The site on this GCN5 family acetyltransferase from Xenorhabdus posed a mixed chemical problem. Aromatic side chains, which invite nonpolar packing, lay alongside loops rich in aspartate and glutamate, whose charges are costly to take out of water. An antibody Fv had to accommodate both.

Target: MLITLTDVNKNNYDAVCDLAVTDDQLDYIAENAYSITQSKFFPSYQTRAICLDGEPVGFFMWVPDDDQRITIWRFMVDKNHQNKGIGRKALSLALDEIRRTDPLKAIGISYDPNNLVAKNLYASFGFVDVGMDEEVEEMLAVIGG

Starting Fv: VH: QVQLQESGPGLVKPSETLSLTCTVSGFSFYSNATHWVRQAPGKGLEWLGVIDEEGYTYYNTPFTSRLTISVDTSKNQFSLKLSSVTAADTAVYYCAREHPPTNIHWGQGTLVTVSS VL: EIVLTQSPDFQSVTPKEKVTITCRASQSVIKLLHWYQQKPDQSPKLLIKHASKLLSGIPSRFSGSGSGTDFTLTINSLEAEDAATYYCQQVVELPWTFGQGTKLEIK

Co-folded model of the target and the binder:
Amino acid sequence: MLITLTDVNKNNYDAVCDLAVTDDQLDYIAENAYSITQSKFFPSYQTRAICLDGEPVGFFMWVPDDDQRITIWRFMVDKNHQNKGIGRKALSLALDEIRRTDPLKAIGISYDPNNLVAKNLYASFGFVDVGMDEEVEEMLAVIGG
Amino acid sequence: QVQLQESGPGLVKPSETLSLTCTVSGFSFYSNATHWVRQAPGKGLEWLGVIDEEGYTYYNTPFTSRLTISVDTSKNQFSLKLSSVTAADTAVYYCAREHPPTNIHWGQGTLVTVSS
Amino acid sequence: EIVLTQSPDFQSVTPKEKVTITCRASQSVIKLLHWYQQKPDQSPKLLIKHASKLLSGIPSRFSGSGSGTDFTLTINSLEAEDAATYYCQQVVELPWTFGQGTKLEIK
């Protein structure tokens, strides 16, 4: 089983846009089509497909947040591929790629603090909770730069 | 809580340059693109353009020759300049900012009247 | 550029009635369509994102539906405070575009 990160392109964007999260994630994750659209107009918004043996099974985007932080905005794994270690491996690959691109910046990710799986996953990579965004009711976690 | 506040002169003479500032205050985990939208009295909403945190801009086609949007990140300020104004540019001008993934924050708007 | 056409332009309504406002796009916007409420002298207020997702704090009498080119905003039991102008907005491409607006007034 091989997990890779690939560019979103004309050959895979339909499959990426068809990926879906569980109903409990819908309020906090923009649709992949919206994120891909943003990345076409804002060159600093970076998108990746998460692929299992070459097939898209997830997606994420990262953006510059300020002078000192890059934030992973929209990190999802398709509902039919969750709980198979795909998210852990994809996050590891994402951190490696972001660090190669900008090794001096901290990396942020936001998550629903009631999602204990996400909380434990991010903590296991060394992310430290830094505060709640009250408007979206999400915790921002950061790993140092 | 993120707050947006537009400011600038309320009256501008024809042929001059309309100049507005949007000041972003309050705490946000996210740095997001800032949009400018206007609304002529009694009319609908018209999107003007957008600028991201890195200064990259995209302008609506009718405005590309007259519109400049800029950012001063040290002051959390975004600026709009619209040159060669006419009475057709009289409108309430809004700045708006995405708070992804869930919301768009709008400023309160500022009326600019173009008149002699 | 994607043109959004709302219907009706204006409607005079009685409280407690069901109100339906439509928005038609000149080409598919998938589900990337928002609904706003605007009261006089106020900025637009986002009610529904991505066709059907109701924002926190918005009364449940508001709902949205549709995909592709045809979208509907429904107010299931109109309250007097719902008198306002309503706009749809597409966010699938730049320039972002808005519908021309639907004004609701109380009879």

All structures and binding changes here were computed predictions, not experimental observations. HC and LC mark the antibody's heavy and light chains, each numbered sequentially.

## Mutant 1: LC Glu93

LC glutamate 93, in CDR-L3, was changed to leucine. The glutamate had grazed target Thr37 and Phe41. The modelled interface deteriorated, and the starting design remained the parent. No reliable pose emerged, so contacts could not explain the loss.

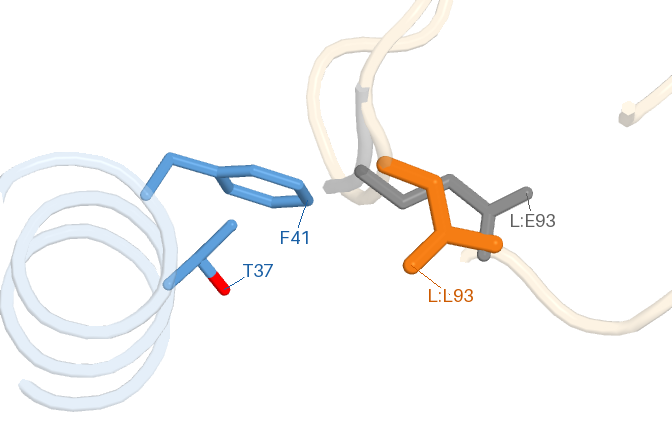
LC glutamate 93 (gray) to leucine (orange), with target Thr37 and Phe41 in blue. Only one of the repeated predictions is pictured each time, with dashes for its possible hydrogen bonds; some don't hold up in repeat predictions, and the text doesn't count them.

## Mutant 2: HC Tyr30 and Asp52

HC tyrosine 30 to asparagine was paired with HC aspartate 52 to tryptophan. The CDR-H1 tyrosine had rested against target Trp73 and hydrogen-bonded to Ser110, while the CDR-H2 aspartate had contacted target Phe42. The pair gave a predicted loss and was dropped. The complex could not be placed reliably, and neither edit could be blamed alone.

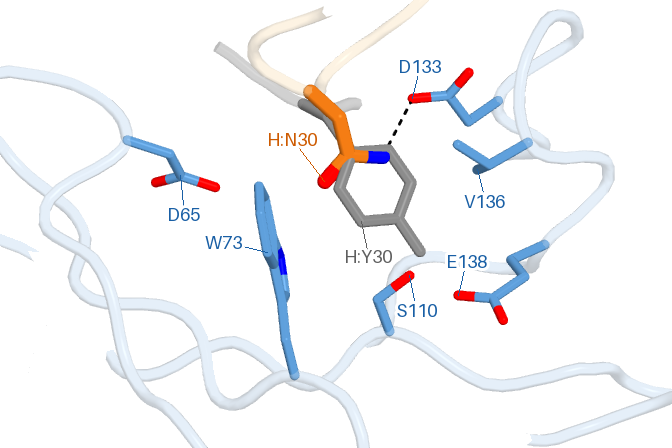
HC tyrosine 30 to asparagine, with target residues including Trp73, Ser110 and Asp133.

## Mutant 3: HC Glu54

HC glutamate 54, a CDR-H2 residue lying against target Pro64, was changed to glutamine. The modelled interface improved, and this mutant became the parent. Glutamine kept that contact, and HC Tyr30 additionally reached target Thr71. Removing a negative charge near an acidic loop probably eased repulsion while preserving shape.

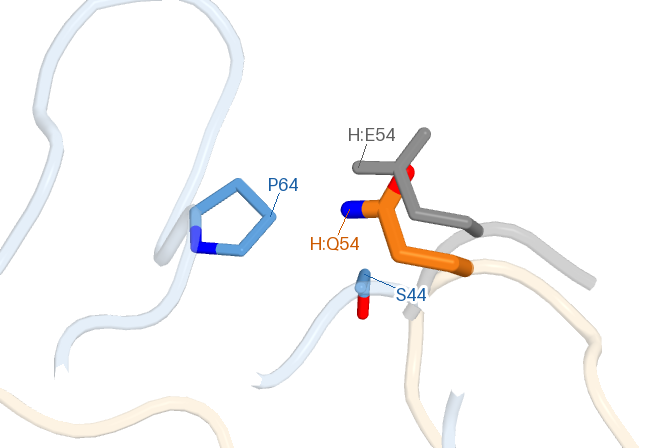
HC glutamate 54 to glutamine, beside target Ser44 and Pro64.

## Mutant 4: LC Val92

In CDR-L3, LC valine 92 was changed to isoleucine. Its backbone had hydrogen-bonded to target Thr37. The modelled interface held about level, and the parent stayed. Isoleucine only brushed the threonine, suggesting that neither the bond nor the extra carbon mattered much.

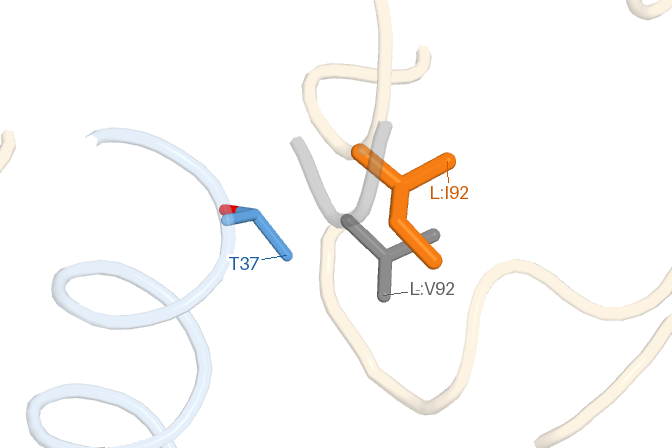
LC valine 92 to isoleucine, beside target Thr37.

## Mutant 5: HC Pro100 and LC Leu32

The edits were HC proline 100 to isoleucine in CDR-H3 and LC leucine 32 to serine in CDR-L1. Proline had contacted target Trp73, and leucine target Ala33 and Tyr34. A predicted loss followed, and neither was kept. Isoleucine reached target Tyr45 as well as Trp73, but serine only skimmed target Tyr34. Hydrogen bonds from HC Ser31 to target Asp65 and from HC His99 to target Asp133 disappeared. Thinner packing or a less rigid loop could have been responsible.

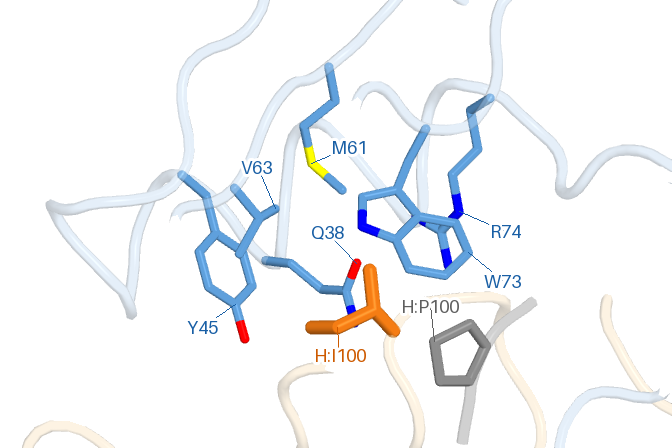
HC proline 100 to isoleucine near target Tyr45 and Trp73, with the parent overlaid on the new pose.

## Mutant 6: HC Thr102

HC threonine 102, a CDR-H3 residue with no consistent target contact, was changed to glycine. The edit brought a predicted gain and was carried forward. Glycine lightly touched target Tyr34. HC Pro100 shifted from target Trp73 to Val136, HC Pro101 took up the tryptophan, and HC His105 released target Glu135. Glycine's backbone freedom may have let the loop settle more comfortably.

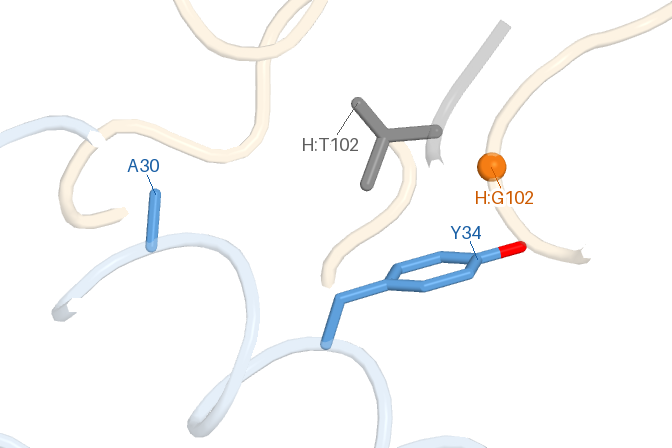
HC threonine 102 to glycine, near target Ala30 and Tyr34.

## Mutant 7: LC Ser56

LC serine 56, in CDR-L2 and without a lasting target contact, was changed to glutamine. Predicted binding was essentially unchanged, so the parent stood. Glutamine grazed target Glu135 and Glu137, probably too peripherally to help, and HC Glu53 lost its hydrogen bond to target Tyr45.

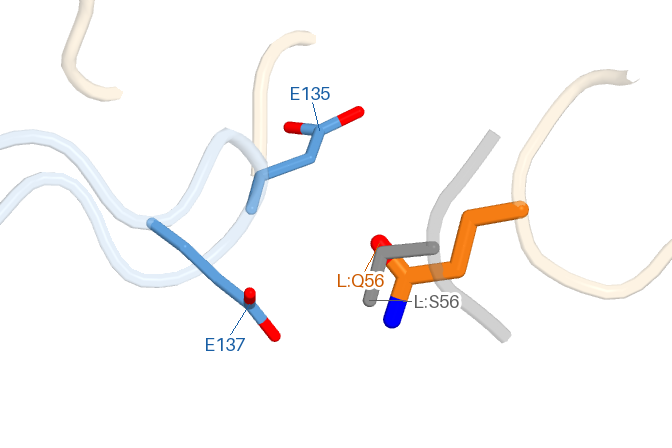
LC serine 56 to glutamine, near target Glu135 and Glu137.

## Mutant 8: HC Ala33

HC alanine 33 in CDR-H1, which sat against target Phe42, was changed to aspartate. The modelled interface deteriorated sharply, and alanine was retained. There was no dependable pose to inspect, but burying a larger, charged group against a phenyl ring was a plausible cause.

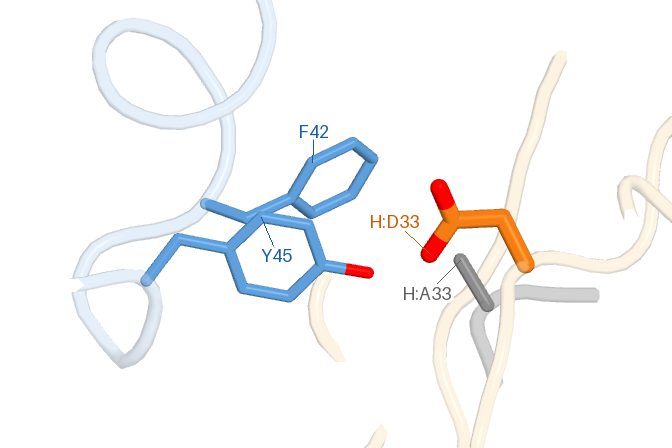
HC alanine 33 to aspartate, with target Phe42 and Tyr45.

## Mutant 9: HC Glu53

HC glutamate 53 in CDR-H2 was changed to asparagine. It had leaned on target Tyr45 and hydrogen-bonded to it. A predicted gain made this the new parent. Asparagine bonded instead to the backbone of target Pro64. An amide can donate to a backbone carbonyl, as a carboxylate cannot, and shedding another negative charge may also have helped.

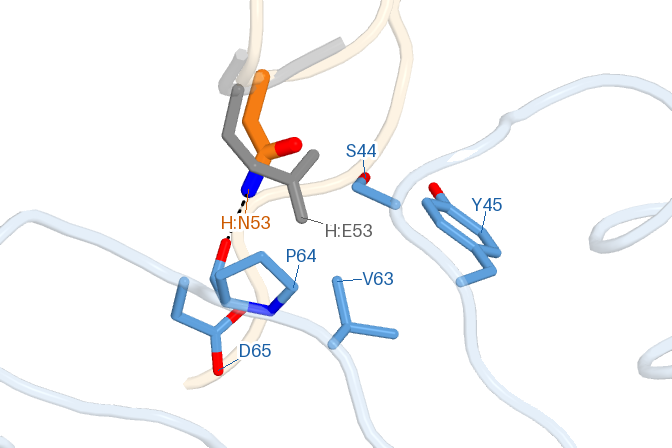
HC glutamate 53 to asparagine, with target Ser44, Tyr45, Val63, Pro64 and Asp65.

## Mutant 10: LC Val91

LC valine 91, packed against target Tyr34 from CDR-L3, was changed to alanine. The modelled interface deteriorated, and the edit was discarded. Alanine still met the tyrosine, and HC Asn32 gained contact with target Trp73, but a lone methyl probably covered the tyrosine ring less well.

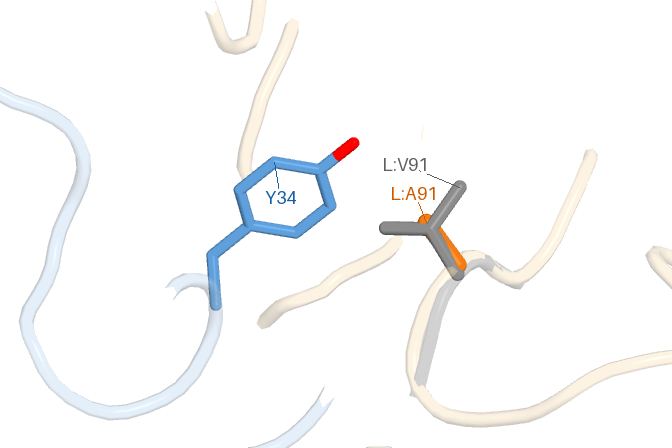
LC valine 91 to alanine, beside target Tyr34.

## Mutant 11: LC Val92

LC valine 92, now in light contact with target Thr37 and Phe41, was changed to asparagine. The modelled interface probably deteriorated, and valine stayed. Asparagine made the same faint contacts, which left the result unexplained.

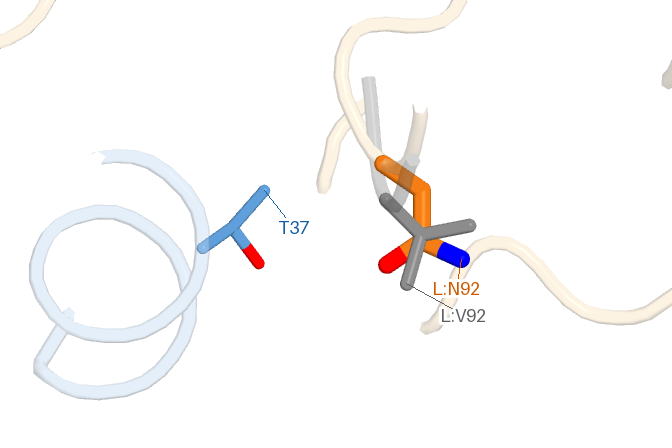
LC valine 92 to asparagine, beside target Thr37.

## Mutant 12: HC Ser31

HC serine 31 in CDR-H1 was changed to arginine. It had held target Asp65 through packing and backbone hydrogen bonds. There was no clear predicted gain or loss, and the parent was kept. Arginine lay against target Asp66 instead. HC Tyr30 lost its bond to target Ser110 but reached Asp133 and Leu140, and HC Arg97 formed a salt bridge with target Glu135. These changes may have cancelled out.

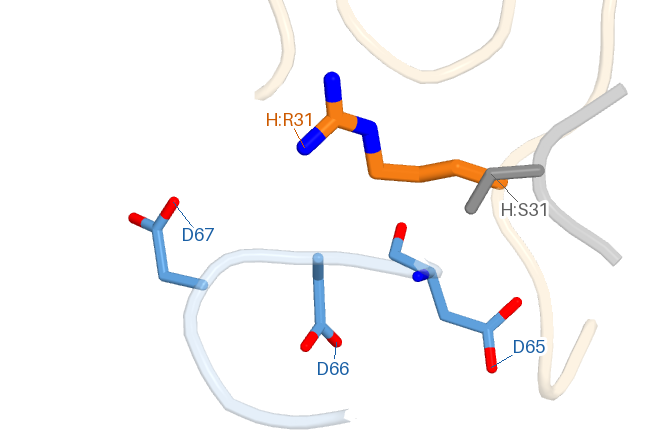
HC serine 31 to arginine, near target Asp65, Asp66 and Asp67.

## Mutant 13: LC Glu93

LC glutamate 93, resting on target Phe41 in this parent, was changed to isoleucine. The result was a predicted loss, and the edit was set aside. Isoleucine only grazed target Thr37 and Phe41, and HC His99 lost contact with target Glu135. Together with the leucine result, this suggested a preference for a polar side chain.

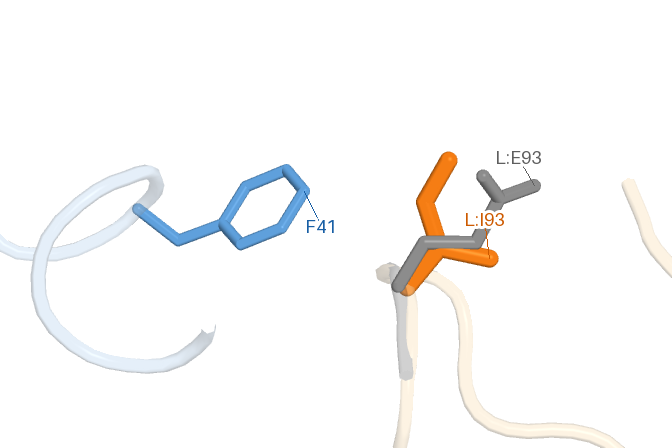
LC glutamate 93 to isoleucine, beside target Phe41.

## Mutant 14: HC Asn53 and LC Ser52

HC asparagine 53 to serine came with LC serine 52 to arginine in CDR-L2. The asparagine had bonded to the target Pro64 backbone, and LC Ser52 had brushed target Asp27. The modelled interface was about as good as before, and neither edit was adopted. HC Ser53 merely skimmed target Pro64 and Asp65, while LC Arg52 lay against target Leu26. That packing may have offset the lost bond, although the effects were not separated.

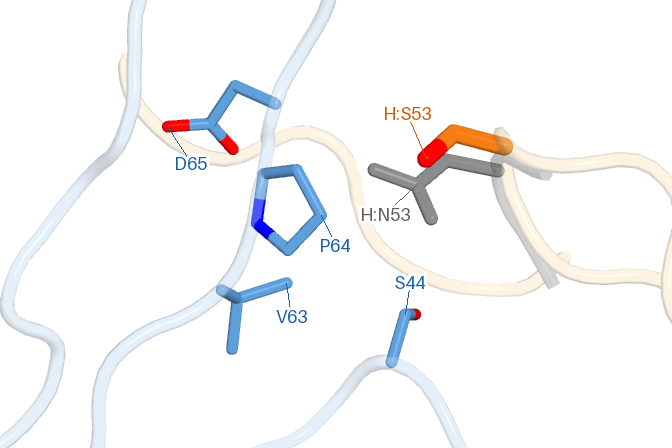
HC asparagine 53 to serine, with target Ser44, Val63, Pro64 and Asp65.

## Mutant 15: HC Glu98

HC glutamate 98 in CDR-H3 was changed to isoleucine. It had hydrogen-bonded to target Tyr34 and Gln38 and packed against the tyrosine. The modelled interface deteriorated, leaving the parent in place. Isoleucine kept the packing but lacked the bonds. Other polar contacts formed and broke elsewhere, but leaving those target side chains without their partner was a likely cost.

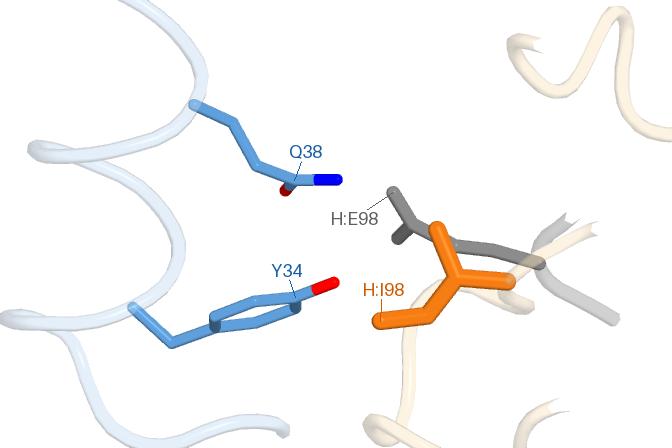
HC glutamate 98 to isoleucine, with target Tyr34 and Gln38.

## Mutant 16: HC His99 and LC Glu93

HC histidine 99 to leucine was combined with LC glutamate 93 to aspartate. The CDR-H3 histidine had hydrogen-bonded to target Asp133 and contacted Glu135 and Val136, while the glutamate had rested on target Phe41. The modelled interface improved, and both edits entered the parent. Leucine kept the packing without the bond, and aspartate scarcely reached the phenylalanine. HC Tyr30 gained target Asp133 and Leu140, and HC Ser31 bonded to the target Pro64 backbone, though LC Lys49 lost its salt bridge to target Glu31. Better seating of CDR-H1 may have contributed, but neither edit could be credited alone.

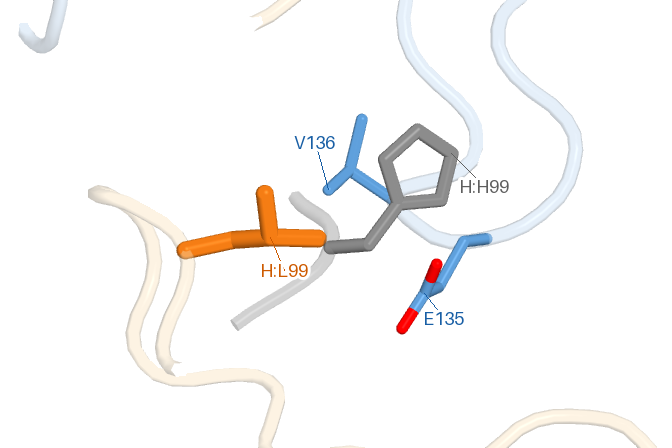
HC histidine 99 to leucine near target Glu135 and Val136, with the preceding parent overlaid on the new pose.

## Mutant 17: HC Tyr30

HC tyrosine 30 was changed to asparagine, this time alone. It had packed among target Thr71, Trp73, Asp133 and Leu140 and hydrogen-bonded to Ser110. The edit produced a predicted loss and was not kept. Asparagine only brushed target Asp65 and Asp66. HC Phe27 and Asn32 gained contacts, but HC Asn53 and Gln54 lost target Ser44. The short amide apparently could not fill the ring's space.

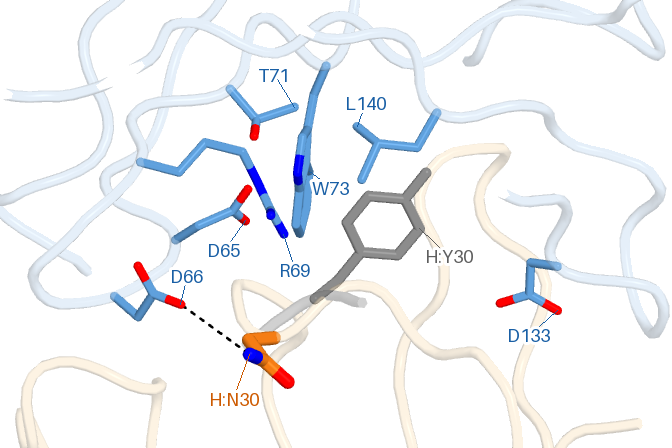
HC tyrosine 30 to asparagine, with target residues including Asp65, Thr71, Trp73 and Leu140.

## The resulting design

Mutant 16 was the best overall, with a large predicted gain over the start. It carried HC glutamate 53 to asparagine, HC glutamate 54 to glutamine, HC histidine 99 to leucine, HC threonine 102 to glycine and LC glutamate 93 to aspartate.

Final Fv: VH: QVQLQESGPGLVKPSETLSLTCTVSGFSFYSNATHWVRQAPGKGLEWLGVIDNQGYTYYNTPFTSRLTISVDTSKNQFSLKLSSVTAADTAVYYCARELPPGNIHWGQGTLVTVSS VL: EIVLTQSPDFQSVTPKEKVTITCRASQSVIKLLHWYQQKPDQSPKLLIKHASKLLSGIPSRFSGSGSGTDFTLTINSLEAEDAATYYCQQVVDLPWTFGQGTKLEIK

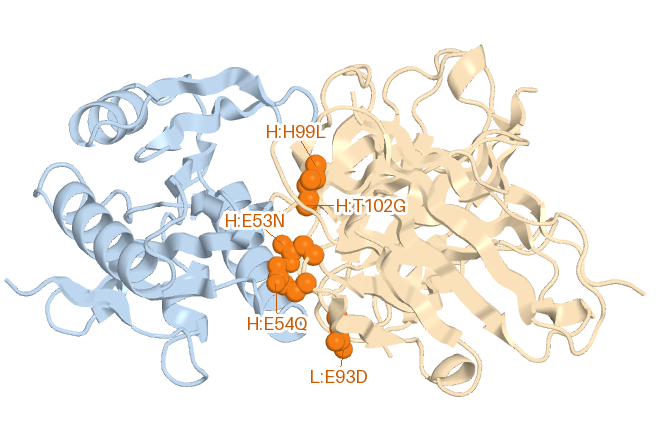
The final complex, with the target pale blue, the Fv pale orange and the side chains that differ from the start as orange spheres.

The predictions favored a binder that covered the target's aromatic rings. HC Tyr30, Pro100 and Pro101 met target Trp73, LC Leu32 and Val91 covered target Tyr34, and small, nonpolar HC Ala33 fitted against target Phe42. HC Tyr58 and LC Leu94 on target Phe41, and HC Phe29 near target Leu140, extended the packing but were never varied.

They also favored neutral polar residues at HC 53 and 54, a hydrogen-bonding glutamate at HC 98 and glycine at HC 102. Leucine at HC 99 and aspartate at LC 93 were supported only as a pair. The edits to avoid, by these predictions, were an acid at HC 33, smaller side chains at HC 30 or LC 91, and aliphatic replacements at HC 98 or LC 93.